The target is an SMI1/KNR4 family protein from Flavobacterium, and the sequence used here may be only one domain of it. The binder is a nanobody, a single antibody domain that reaches its target mainly through three loops, CDR1, CDR2 and CDR3.

Target sequence: MINIEDSERRLPDNSIVQFEKKWNILLPNNYKVFLNKFNGGIIYDYHPFLNSFNSLVYNENNSLLDDTYEIYCFINKDIEKEFLPIGATHNNNPITLCLKAGKNYGKVIVFYFDRDQEPEIIADSLEALLGVKSMDEI

Starting nanobody sequence: QVQLQESGGGLVQAGGSLRLSCAASGSIRGISRMGWYRQAPGKQRELVAVIAGQITYIADSVKGRFTISRDNAKNTVYLQMDSLRPEDTAVYYCNARTYGEEYQEYWGQGTQVTVSS

This is the structural model for those sequences.
């Protein structure tokens, strides 16, 4: 499993439900388990893509998922709302969890805004991105 | 309670520059996002720029001319306005949002920017 540091405080009860209601979206169960264990965080060890995860509610060390989602998907409309920007690369390109129904559902996809490059699938699942077989391992 | 104090507005010739500042005070730890809005006479208030963590947004109408930045030590957000045009004339409002257990939105009093031809 990758080493995640500087996560925010544990989420208050119903924080995820409130996020889902606000944005009219359903988060996958694996991501909910992740958020309850690691509310955001920074990857200081080398990773080819992943620099950080966004947090809910608290923002002492991390960007808020609410702000990132609003800016990329609703204000800028650079990314469809079904691509949830759960984290960022070292160059601040969004790392997204695909919530779009179909073959890419649950895959982790980077969108590039610092260069002319198509979006890239970097992991087949959040578990694969984290280097675990299941969320029970975190 | 968050208080926002804008400064830096004024009268400037077209092609000139101004730098707006917005200092946040009070219960500022929960501020996740700050931004600038503007409202010209007879028009709706419109978003100009936002900064949230490492992410910025600049409205298309001012892209390439305006820049938003933050000084975390001073809890201050700046709007650098270059190549000003008469159509940039408006009252500019600072905005802050707090998340955490209490979502709140705060507005400054506004600062007038007037660009003469």
């Amino acid at each position: 499993m990758i080493n995640i540091e500087d996560s925010e405080r544990r989420l208050p009860d119903n924080s995820i439900v409130q996020f889902e209601k606000k944005w009219n979206i359903l988060l996958p169960n694996n991501y909910k388990v992740f958020l309850n264990k690691f509310n955001g965080g920074i990857i200081y060890d080398y990773h080819p893509f992943l620099n950080s995860f966004n947090s809910l509610v608290y923002n002492e060390n991390n960007s808020l998922l609410d702000d990132t989602y609003e800016i990329y998907c609703f204000i800028n409309k650079d990314i469809e709302k079904e691509f949830l920007p759960i984290g960022a690369t070292h160059n601040n390109n969004p790392i997204t969890l695909c919530l779009k129904a179909g073959k890419n559902y649950g895959k982790v996809i980077v969108f590039y805004f610092d260069r002319d490059q198509e979006p890239e699938i970097i992991a087949d699942s959040l578990e694969a991105l984290l280097g675990v077989k299941s969320m029970d391992e975190i | 309670q968050v208080q926002l104090q804008e400064s830096g507005g004024g009268l400037v010739q077209a092609g000139g520059s101004l730098r707006l500042s917005c200092a946040a005070s009070g219960s500022i730890r929960g501020i996740s996002r700050m931004g600038w809005y503007r409202q010209a006479p007879g028009k709706q208030r419109e978003l100009v720029a936002v900064i949230a963590g490492q992410i910025t947004y600049i409205a298309d109408s001012v892209k390439g001319r305006f820049t938003i930045s933050r000084d975390n030590a001073k809890n201050t957000v700046y709007l650098q306005m270059d190549s000003l045009r008469p159509e940039d004339t408006a009252v500019y409002y600072c905005n802050a949002r707090t998340y955490g257990e209490e979502y709140q939105e705060y507005w400054g009093q506004g600062t007038q920017v007037t660009v003469s031809s």

The site combines a loop (N54 to L64) with a helix (D67 to I75), bordered by the strand residues S52, A88 and N92. It is mixed in character: I71, Y72, I75 and L64 offer greasy surface, D67, E70 and E60 carry negative charge, and several asparagines offer polar groups.

Residue numbers count straight along each chain, not by an antibody scheme. "The parent sequence" means the best design so far, beginning with the starting nanobody. Structures and contacts, like every gain, loss or null effect reported here, are computational estimates, not measurements.

### Step 1: I55N

Binder residue I55 sits in CDR2 and packs against target residues T68, I71 and Y72. The edit swaps its greasy side chain for a polar amide. For predicted binding to the target, is the I55N variant an upgrade or a downgrade?

Result: A downgrade, and a large one, by prediction. The parent sequence stays as it is. The model no longer settles on a trustworthy placement, so no new contacts can be read. A likely reason is that asparagine is too polar for the greasy patch that isoleucine covered.

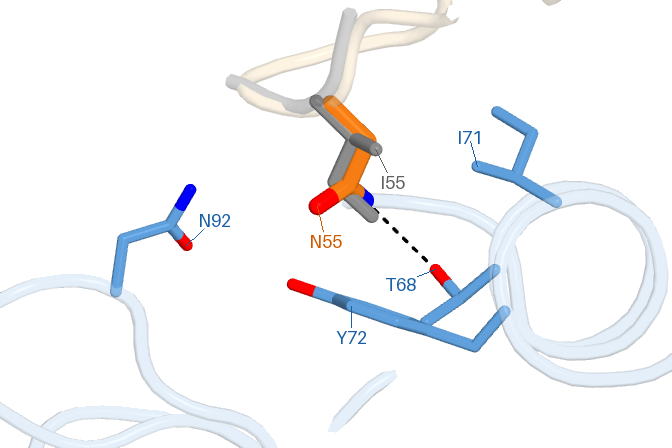
I55N in close-up, with the old side chain gray, the new one orange and target residues T68, I71, Y72 and N92 blue. Throughout, dashed lines are the polar contacts of just the one model drawn; the discussion ignores those that don't recur across predictions.

### Step 2: S32T, I55F, Y57R, R97M

Four binder residues change together. In CDR1, S32 packs on target L64 and hydrogen-bonds to D67. In CDR2, I55 covers T68, I71 and Y72, while Y57 packs on I75 and N76. In CDR3, R97 forms a salt bridge with E70. Does this set of edits render the binder less effective, by prediction, at binding the target?

Result: Yes, far less effective in the model. The parent sequence is kept. The predicted complex loses its definition, leaving no contacts to compare. Methionine cannot replace the positive charge that R97 offers E70, which may contribute, but the four edits cannot be separated.

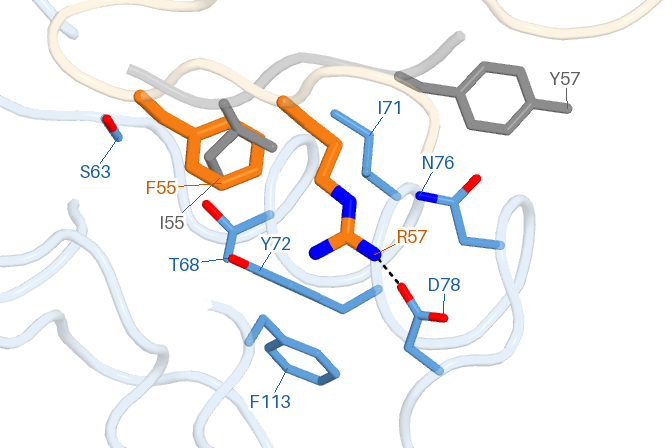
I55F and Y57R in close-up, near target residues S63, T68, I71, Y72, N76, D78 and F113.

### Step 3: S32M, R33Q, A52L, G53H

This step edits CDR1 and CDR2. S32 touches target L64 and D67, R33 forms a salt bridge with E70, A52 packs on D67, and G53 only grazes S63. What happens to predicted affinity for the target when all four edits are introduced into the binder?

Result: Predicted affinity falls steeply, and the parent sequence is unchanged. The model cannot say with confidence where this variant sits. With four edits at once and no reliable contacts, the cause stays open.

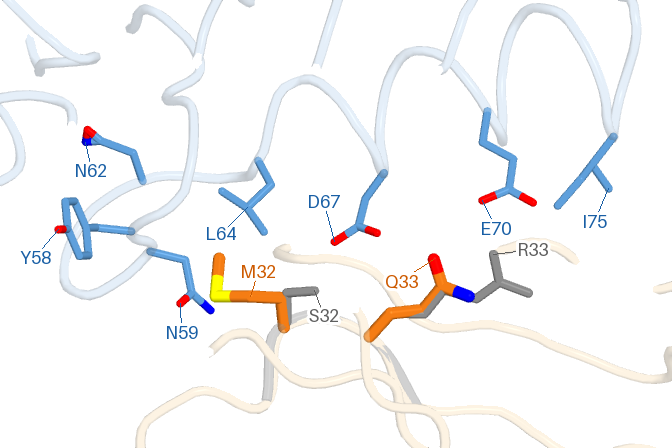
S32M and R33Q, with the variant laid onto the earlier design's pose, near target residues Y58, N59, N62, L64, D67, E70 and I75.

### Step 4: R29I, I31L, G53V, I55L

In CDR1, R29 brushes target E60, and I31 hydrogen-bonds to N59 through its backbone. In CDR2, G53 lightly meets S63, and I55 packs on T68, I71 and Y72. For predicted binding to the target, is the four-edit variant an upgrade or a downgrade?

Result: A large predicted downgrade; the parent sequence carries on. Again no dependable pose emerges. I31's bond comes from the backbone, so a new side chain there need not remove it. Which edit does the harm is unknown.

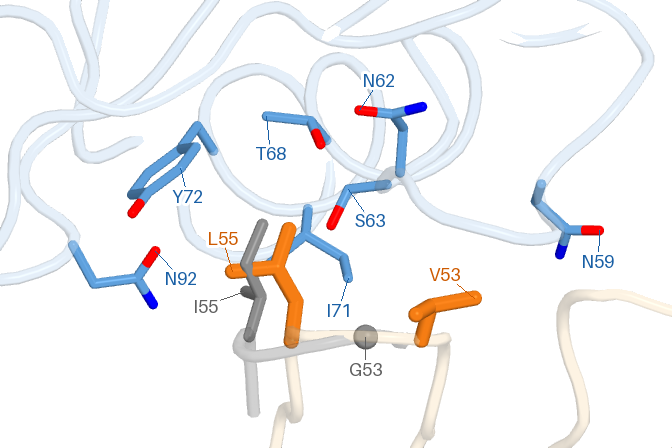
I55L and G53V in close-up, near target residues N59, N62, S63, T68, I71, Y72 and N92.

### Step 5: Q54Y

Q54, in CDR2, packs on target N92 at the strand side of the site. The edit brings in a larger, aromatic side chain. Does Q54Y render the binder less effective, by prediction, at binding the target?

Result: No, more effective in the model, so Q54Y joins the parent sequence. Y54 still packs on N92 and now reaches A88 as well. The likely reason is size: in this setting, tyrosine covers more of the target than glutamine does.

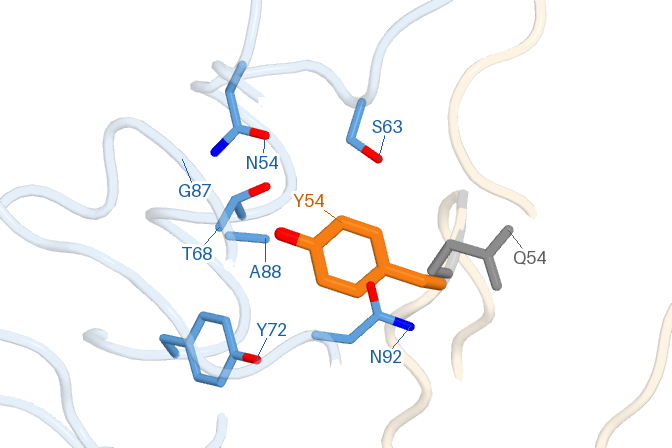
Q54Y in close-up, near target residues N54, S63, T68, Y72, G87, A88 and N92.

### Step 6: G53R, Y99A

G53, in CDR2, has only slight contact with target S63. Y99, in CDR3, hydrogen-bonds to K22 and packs on L64 and D66. One edit adds a long charged side chain and the other removes a large ring. What happens to predicted affinity for the target when both are introduced into the binder?

Result: Predicted affinity rises, and both edits enter the parent sequence. R53 hydrogen-bonds to the backbone of target N59, E60 and N62, and packs on N62 and S63. A99 packs on N59 and L64. Elsewhere, R33 gains packing on D67, A52 loses its packing there, and Y54 loses A88. The new bonds from R53 plausibly help, though the two edits are not tested apart.

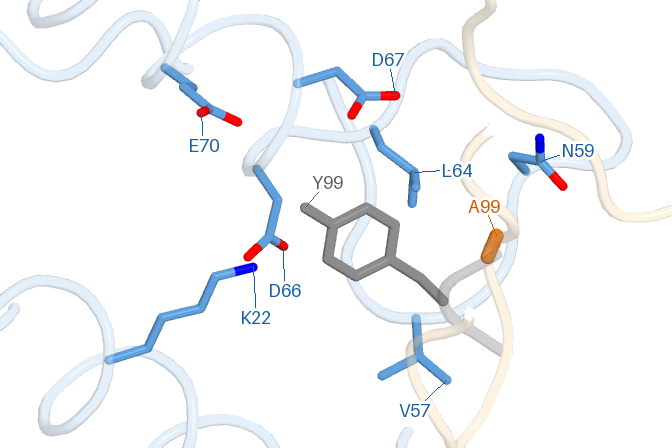
Y99A in close-up, near target residues K22, V57, N59, L64, D66, D67 and E70.

### Step 7: Y57N

Y57, in CDR2, packs on target I75 and N76 at the end of the helix. The edit replaces the ring with a small amide. For predicted binding to the target, is the Y57N variant an upgrade or a downgrade?

Result: Neither; the model calls it a sideways move, and the parent sequence keeps Y57. N57 still packs on I75 and N76, and adds a hydrogen bond to N76. That bond may make up for the smaller side chain.

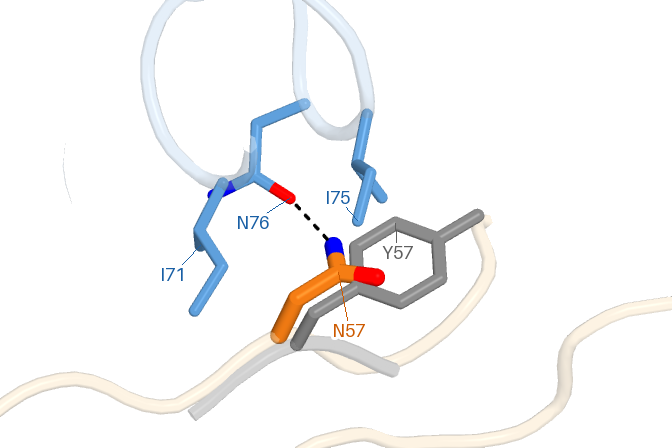
Y57N in close-up, near target residues I71, I75 and N76.

### Step 8: E101P

E101, in CDR3, packs on target P12 and hydrogen-bonds to Y58. Proline cannot keep that side-chain bond. Does E101P render the binder less effective, by prediction, at binding the target?

Result: No, more effective in the model, and P101 enters the parent sequence. Yet P101 only skims target V57 and Y58, so the listed contacts shrink while the prediction improves. The contacts do not explain this gain.

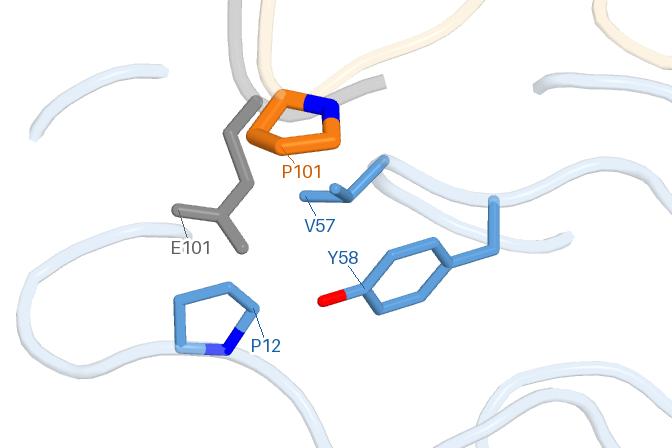
E101P in close-up, near target residues P12, V57 and Y58.

### Step 9: S32G, Y54L, Y57L, G100L

S32 packs on target L64 and hydrogen-bonds to D67. In CDR2, Y54 packs on N92, and Y57 on I75 and N76. In CDR3, G100 pairs with V57, backbone to backbone. What happens to predicted affinity for the target when these four edits are introduced into the binder?

Result: Predicted affinity drops sharply, and the parent sequence is retained. The modelled binding mode becomes too uncertain to interpret. Leucine's bulk at position 100, where glycine lies close to the target, is one possible cause among four.

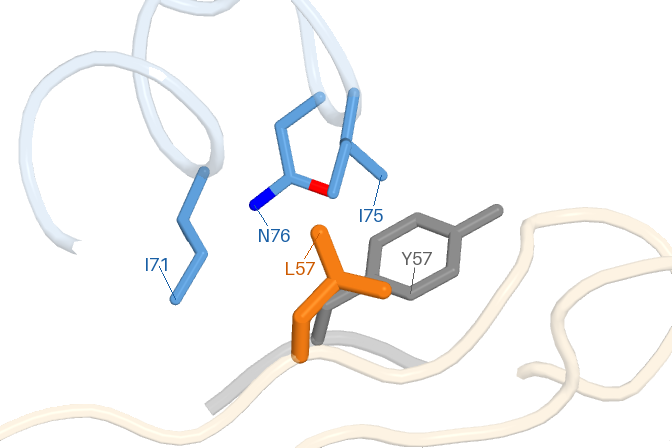
Y57L in close-up, near target residues I71, I75 and N76.

### Step 10: Y103L

Y103, in CDR3, makes only light contact with target V57. The edit trades a ring with a polar hydroxyl for a purely greasy side chain. For predicted binding to the target, is the Y103L variant an upgrade or a downgrade?

Result: A plain predicted downgrade; Y103 stays in the parent sequence. L103 lightly touches K22, L64 and D66 instead. Leucine has no polar group to offer the charged K22 and D66, which may matter, but contacts this slight are weak evidence.

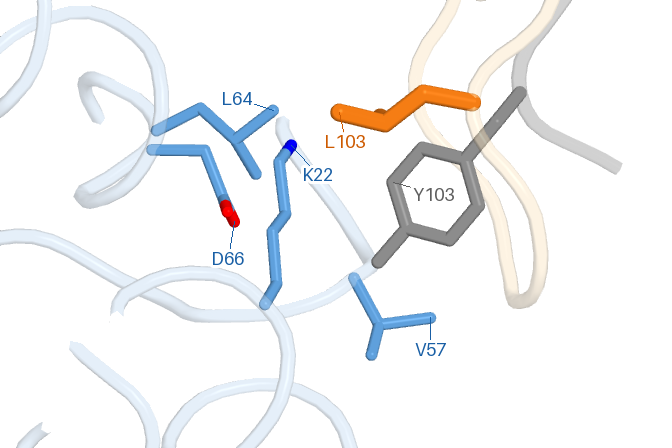
Y103L in close-up, near target residues K22, V57, L64 and D66.

### Step 11: R33L, A52T, Y54Q, E102V

R33, in CDR1, packs on target D67 and forms a salt bridge with E70. In CDR2, A52 grazes D67 and I71, and Y54 packs on N92. E102, in CDR3, has no steady contact with the target. Y54Q restores the starting residue. Does this set of edits render the binder less effective, by prediction, at binding the target?

Result: No, more effective in the model, and all four edits join the parent sequence. L33 keeps the packing on D67 but gives up the salt bridge. T52 grazes the same residues as before, Q54 hydrogen-bonds to N54 and packs on S63, and V102 remains without steady contact. Elsewhere, I55 gains packing on T68 and R97 gains a salt bridge with D67. That new charge pairing may offset the lost one, but no single edit can be credited.

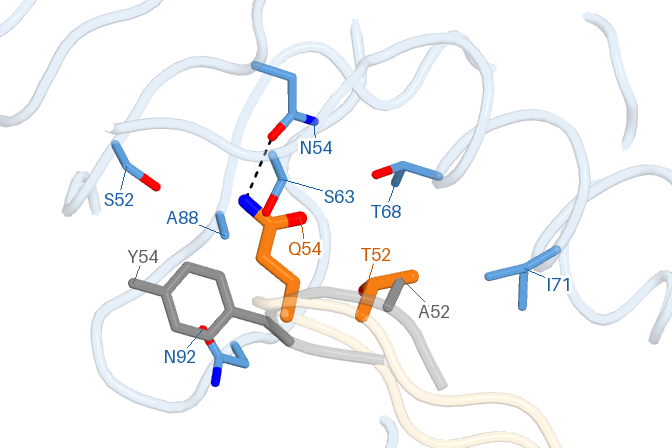
Y54Q and A52T in close-up, near target residues S52, N54, S63, T68, I71, A88 and N92.

### Step 12: L33N, T52K, Y57L, A99Y

L33 packs on target D67, T52 brushes D67 and I71, Y57 packs on I75 and N76, and A99 packs on N59 and L64. A99Y brings back the starting tyrosine. What happens to predicted affinity for the target when these four edits are introduced into the binder?

Result: Predicted affinity falls by a wide margin, and the parent sequence holds. No believable arrangement of the complex is found. Renewed bulk at position 99 is one possible reason, but this step cannot isolate it.

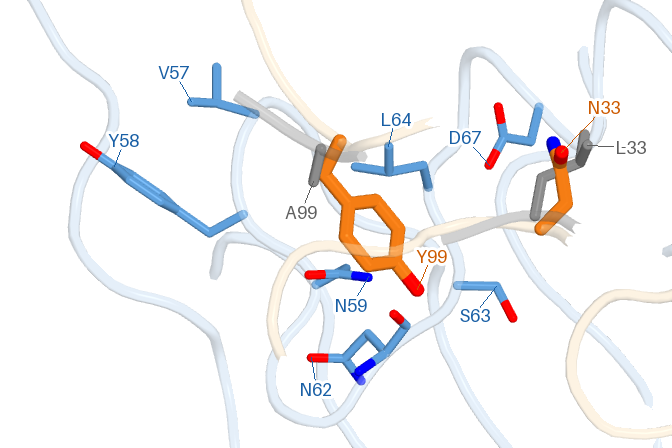
A99Y and L33N, with the variant laid onto the earlier design's pose, near target residues V57, Y58, N59, N62, S63, L64 and D67.

### Step 13: Y103R

Y103 still makes only light contact with target V57. This edit puts a positive charge there. For predicted binding to the target, is the Y103R variant an upgrade or a downgrade?

Result: Neither; it is predicted to be a sideways move, and Y103 remains in the parent sequence. R103 forms a salt bridge with D67 but lies close to K22, which is also positive. A99 gains packing on Y58 and P101 on V57, while R97 loses its salt bridge with D67. The likely reading is a trade: one arginine takes over D67 from another.

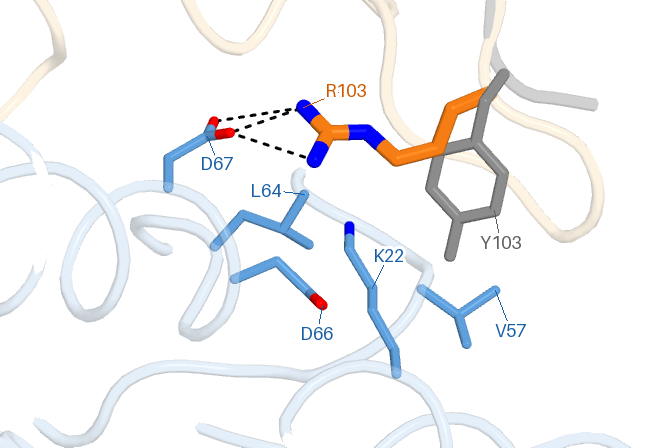
Y103R in close-up, near target residues K22, V57, L64, D66 and D67.

### Step 14: R53N, T98V, A99R, Y103L

R53 hydrogen-bonds to the backbone of target N59, E60 and N62, and packs on N61 and N62. In CDR3, T98 has no steady contact, A99 packs on N59 and L64, and Y103 skims V57. Does this set of edits render the binder less effective, by prediction, at binding the target?

Result: Yes, far less effective in the model; the parent sequence is unaltered. N53 only grazes N62, S63 and N92. R99 packs on L64 and D66 but sits near the like-charged K22. V98 and L103 make no steady contact, and R97 loses its bridge to D67. Losing R53's hydrogen bonds probably hurts, though its share cannot be measured here.

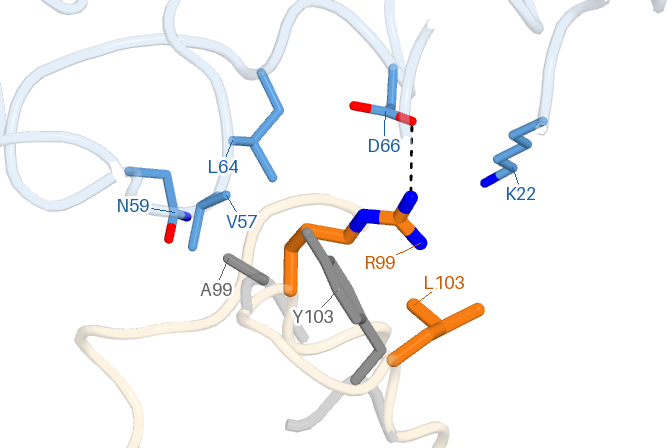
A99R and Y103L in close-up, near target residues K22, V57, N59, L64 and D66.

### Step 15: R29K, Q54Y

R29, in CDR1, now forms a salt bridge with target E60. Q54 hydrogen-bonds to N54 and packs on S63. What happens to predicted affinity for the target when both edits are introduced into the binder?

Result: Predicted affinity falls plainly, and the parent sequence keeps R29 and Q54. K29 only brushes N59, and Y54 packs on N92. The pair gives up a salt bridge and a hydrogen bond, a likely reason for the loss, but the edits are not separated.

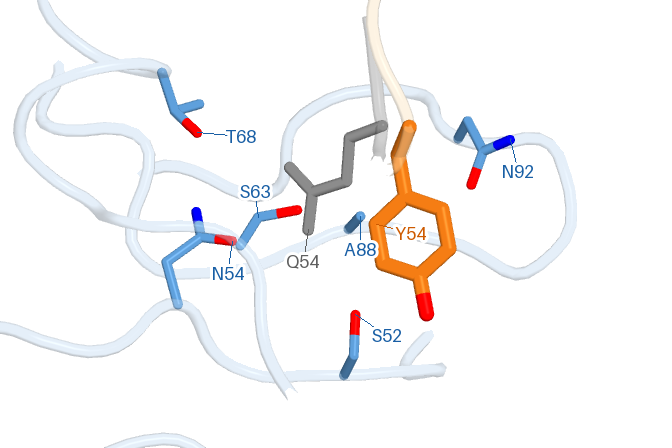
Q54Y in close-up, near target residues S52, N54, S63, T68, A88 and N92.

### Step 16: A99F

A99 is a small CDR3 residue packed on target N59 and L64. The edit replaces it, alone, with a large aromatic ring. For predicted binding to the target, is the A99F variant an upgrade or a downgrade?

Result: A large predicted downgrade; A99 stays in the parent sequence. F99 packs on L64 and D66, no longer on N59, and R97 loses its salt bridge with D67. The likely reason is size: the ring appears too big for this spot and may disturb its neighbors.

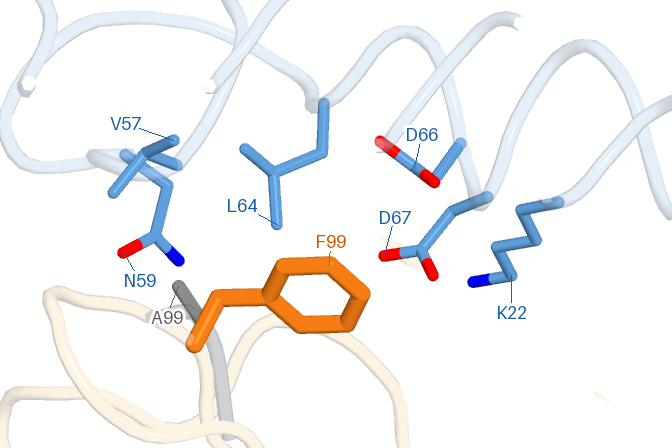
A99F in close-up, near target residues K22, V57, N59, L64, D66 and D67.

### Step 17: P101A

P101, in CDR3, lightly touches target V57 and Y58. The edit changes only this residue, to alanine. Does P101A render the binder less effective, by prediction, at binding the target?

Result: Yes, far less effective in the model, so P101 stays. A101 still grazes V57, and other contacts even appear: L33 packs on I71, and Y103 packs on L64 and hydrogen-bonds to D67. R97, however, loses its salt bridge with D67. The contacts, taken together, do not account for so large a drop.

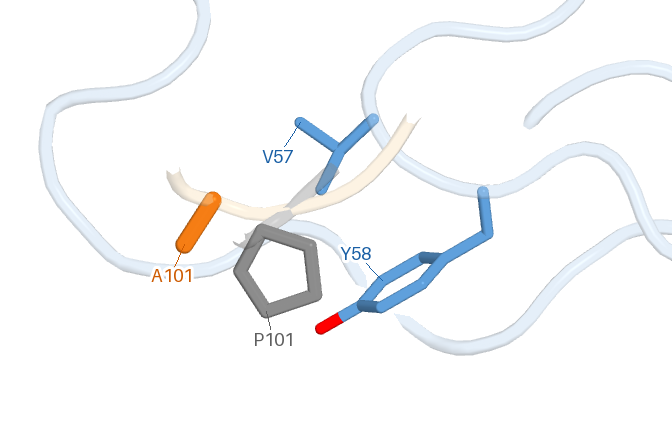
P101A in close-up, near target residues V57 and Y58.

### The final design

The overall best is the parent sequence formed at step 11. It differs from the start by R33L, A52T, G53R, Y99A, E101P and E102V, and is predicted to be far better, with a confidently modelled interface.

Final nanobody sequence: QVQLQESGGGLVQAGGSLRLSCAASGSIRGISLMGWYRQAPGKQRELVAVITRQITYIADSVKGRFTISRDNAKNTVYLQMDSLRPEDTAVYYCNARTAGPVYQEYWGQGTQVTVSS

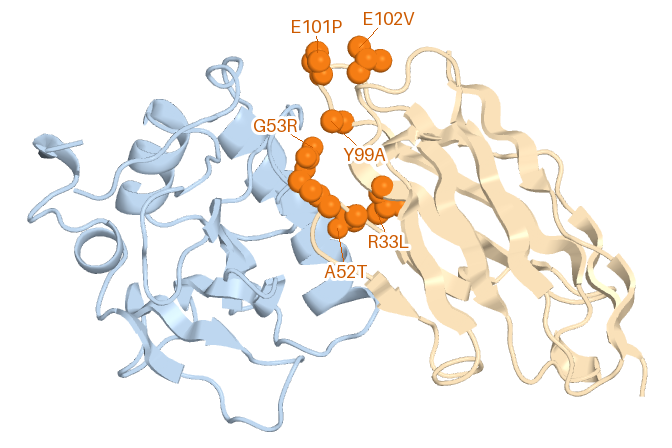
The whole final complex, with the target pale blue, the binder pale orange and the side chains that differ from the start shown as orange spheres.

### What this target wants from a binder

The predictions favor a greasy center with polar and charged contacts around it. Binder position 55 anchors the center, where isoleucine meets target T68, I71 and Y72. Asparagine alone is heavily penalized there; leucine and phenylalanine fail only within larger sets, so they remain unresolved. Position 57 accepts tyrosine or asparagine about equally, while leucine appears only in failed sets.

Around the center, arginine suits three positions. R53 reaches the backbone of the N59 to N62 loop, R29 pairs with E60, and R97 pairs with D67 and E70. Each is supported by its contacts, but none is proven by a single edit. Position 33 can give up its arginine for leucine, at least alongside the other edits of step 11.

In CDR3, the predictions favor a small residue at 99, with phenylalanine alone strongly disfavored, and proline at 101 over both glutamate and alanine, for reasons the contacts do not show. Position 103 takes tyrosine or arginine, but not leucine. Position 54 depends on its surroundings: tyrosine helps the starting design, while glutamine belongs to the final one.

Best avoided are a polar side chain at 55, bulk at 99, and changes to S32 or G100 without testing them singly, since every set that altered them failed. More contacts do not guarantee a better prediction, as position 101 shows.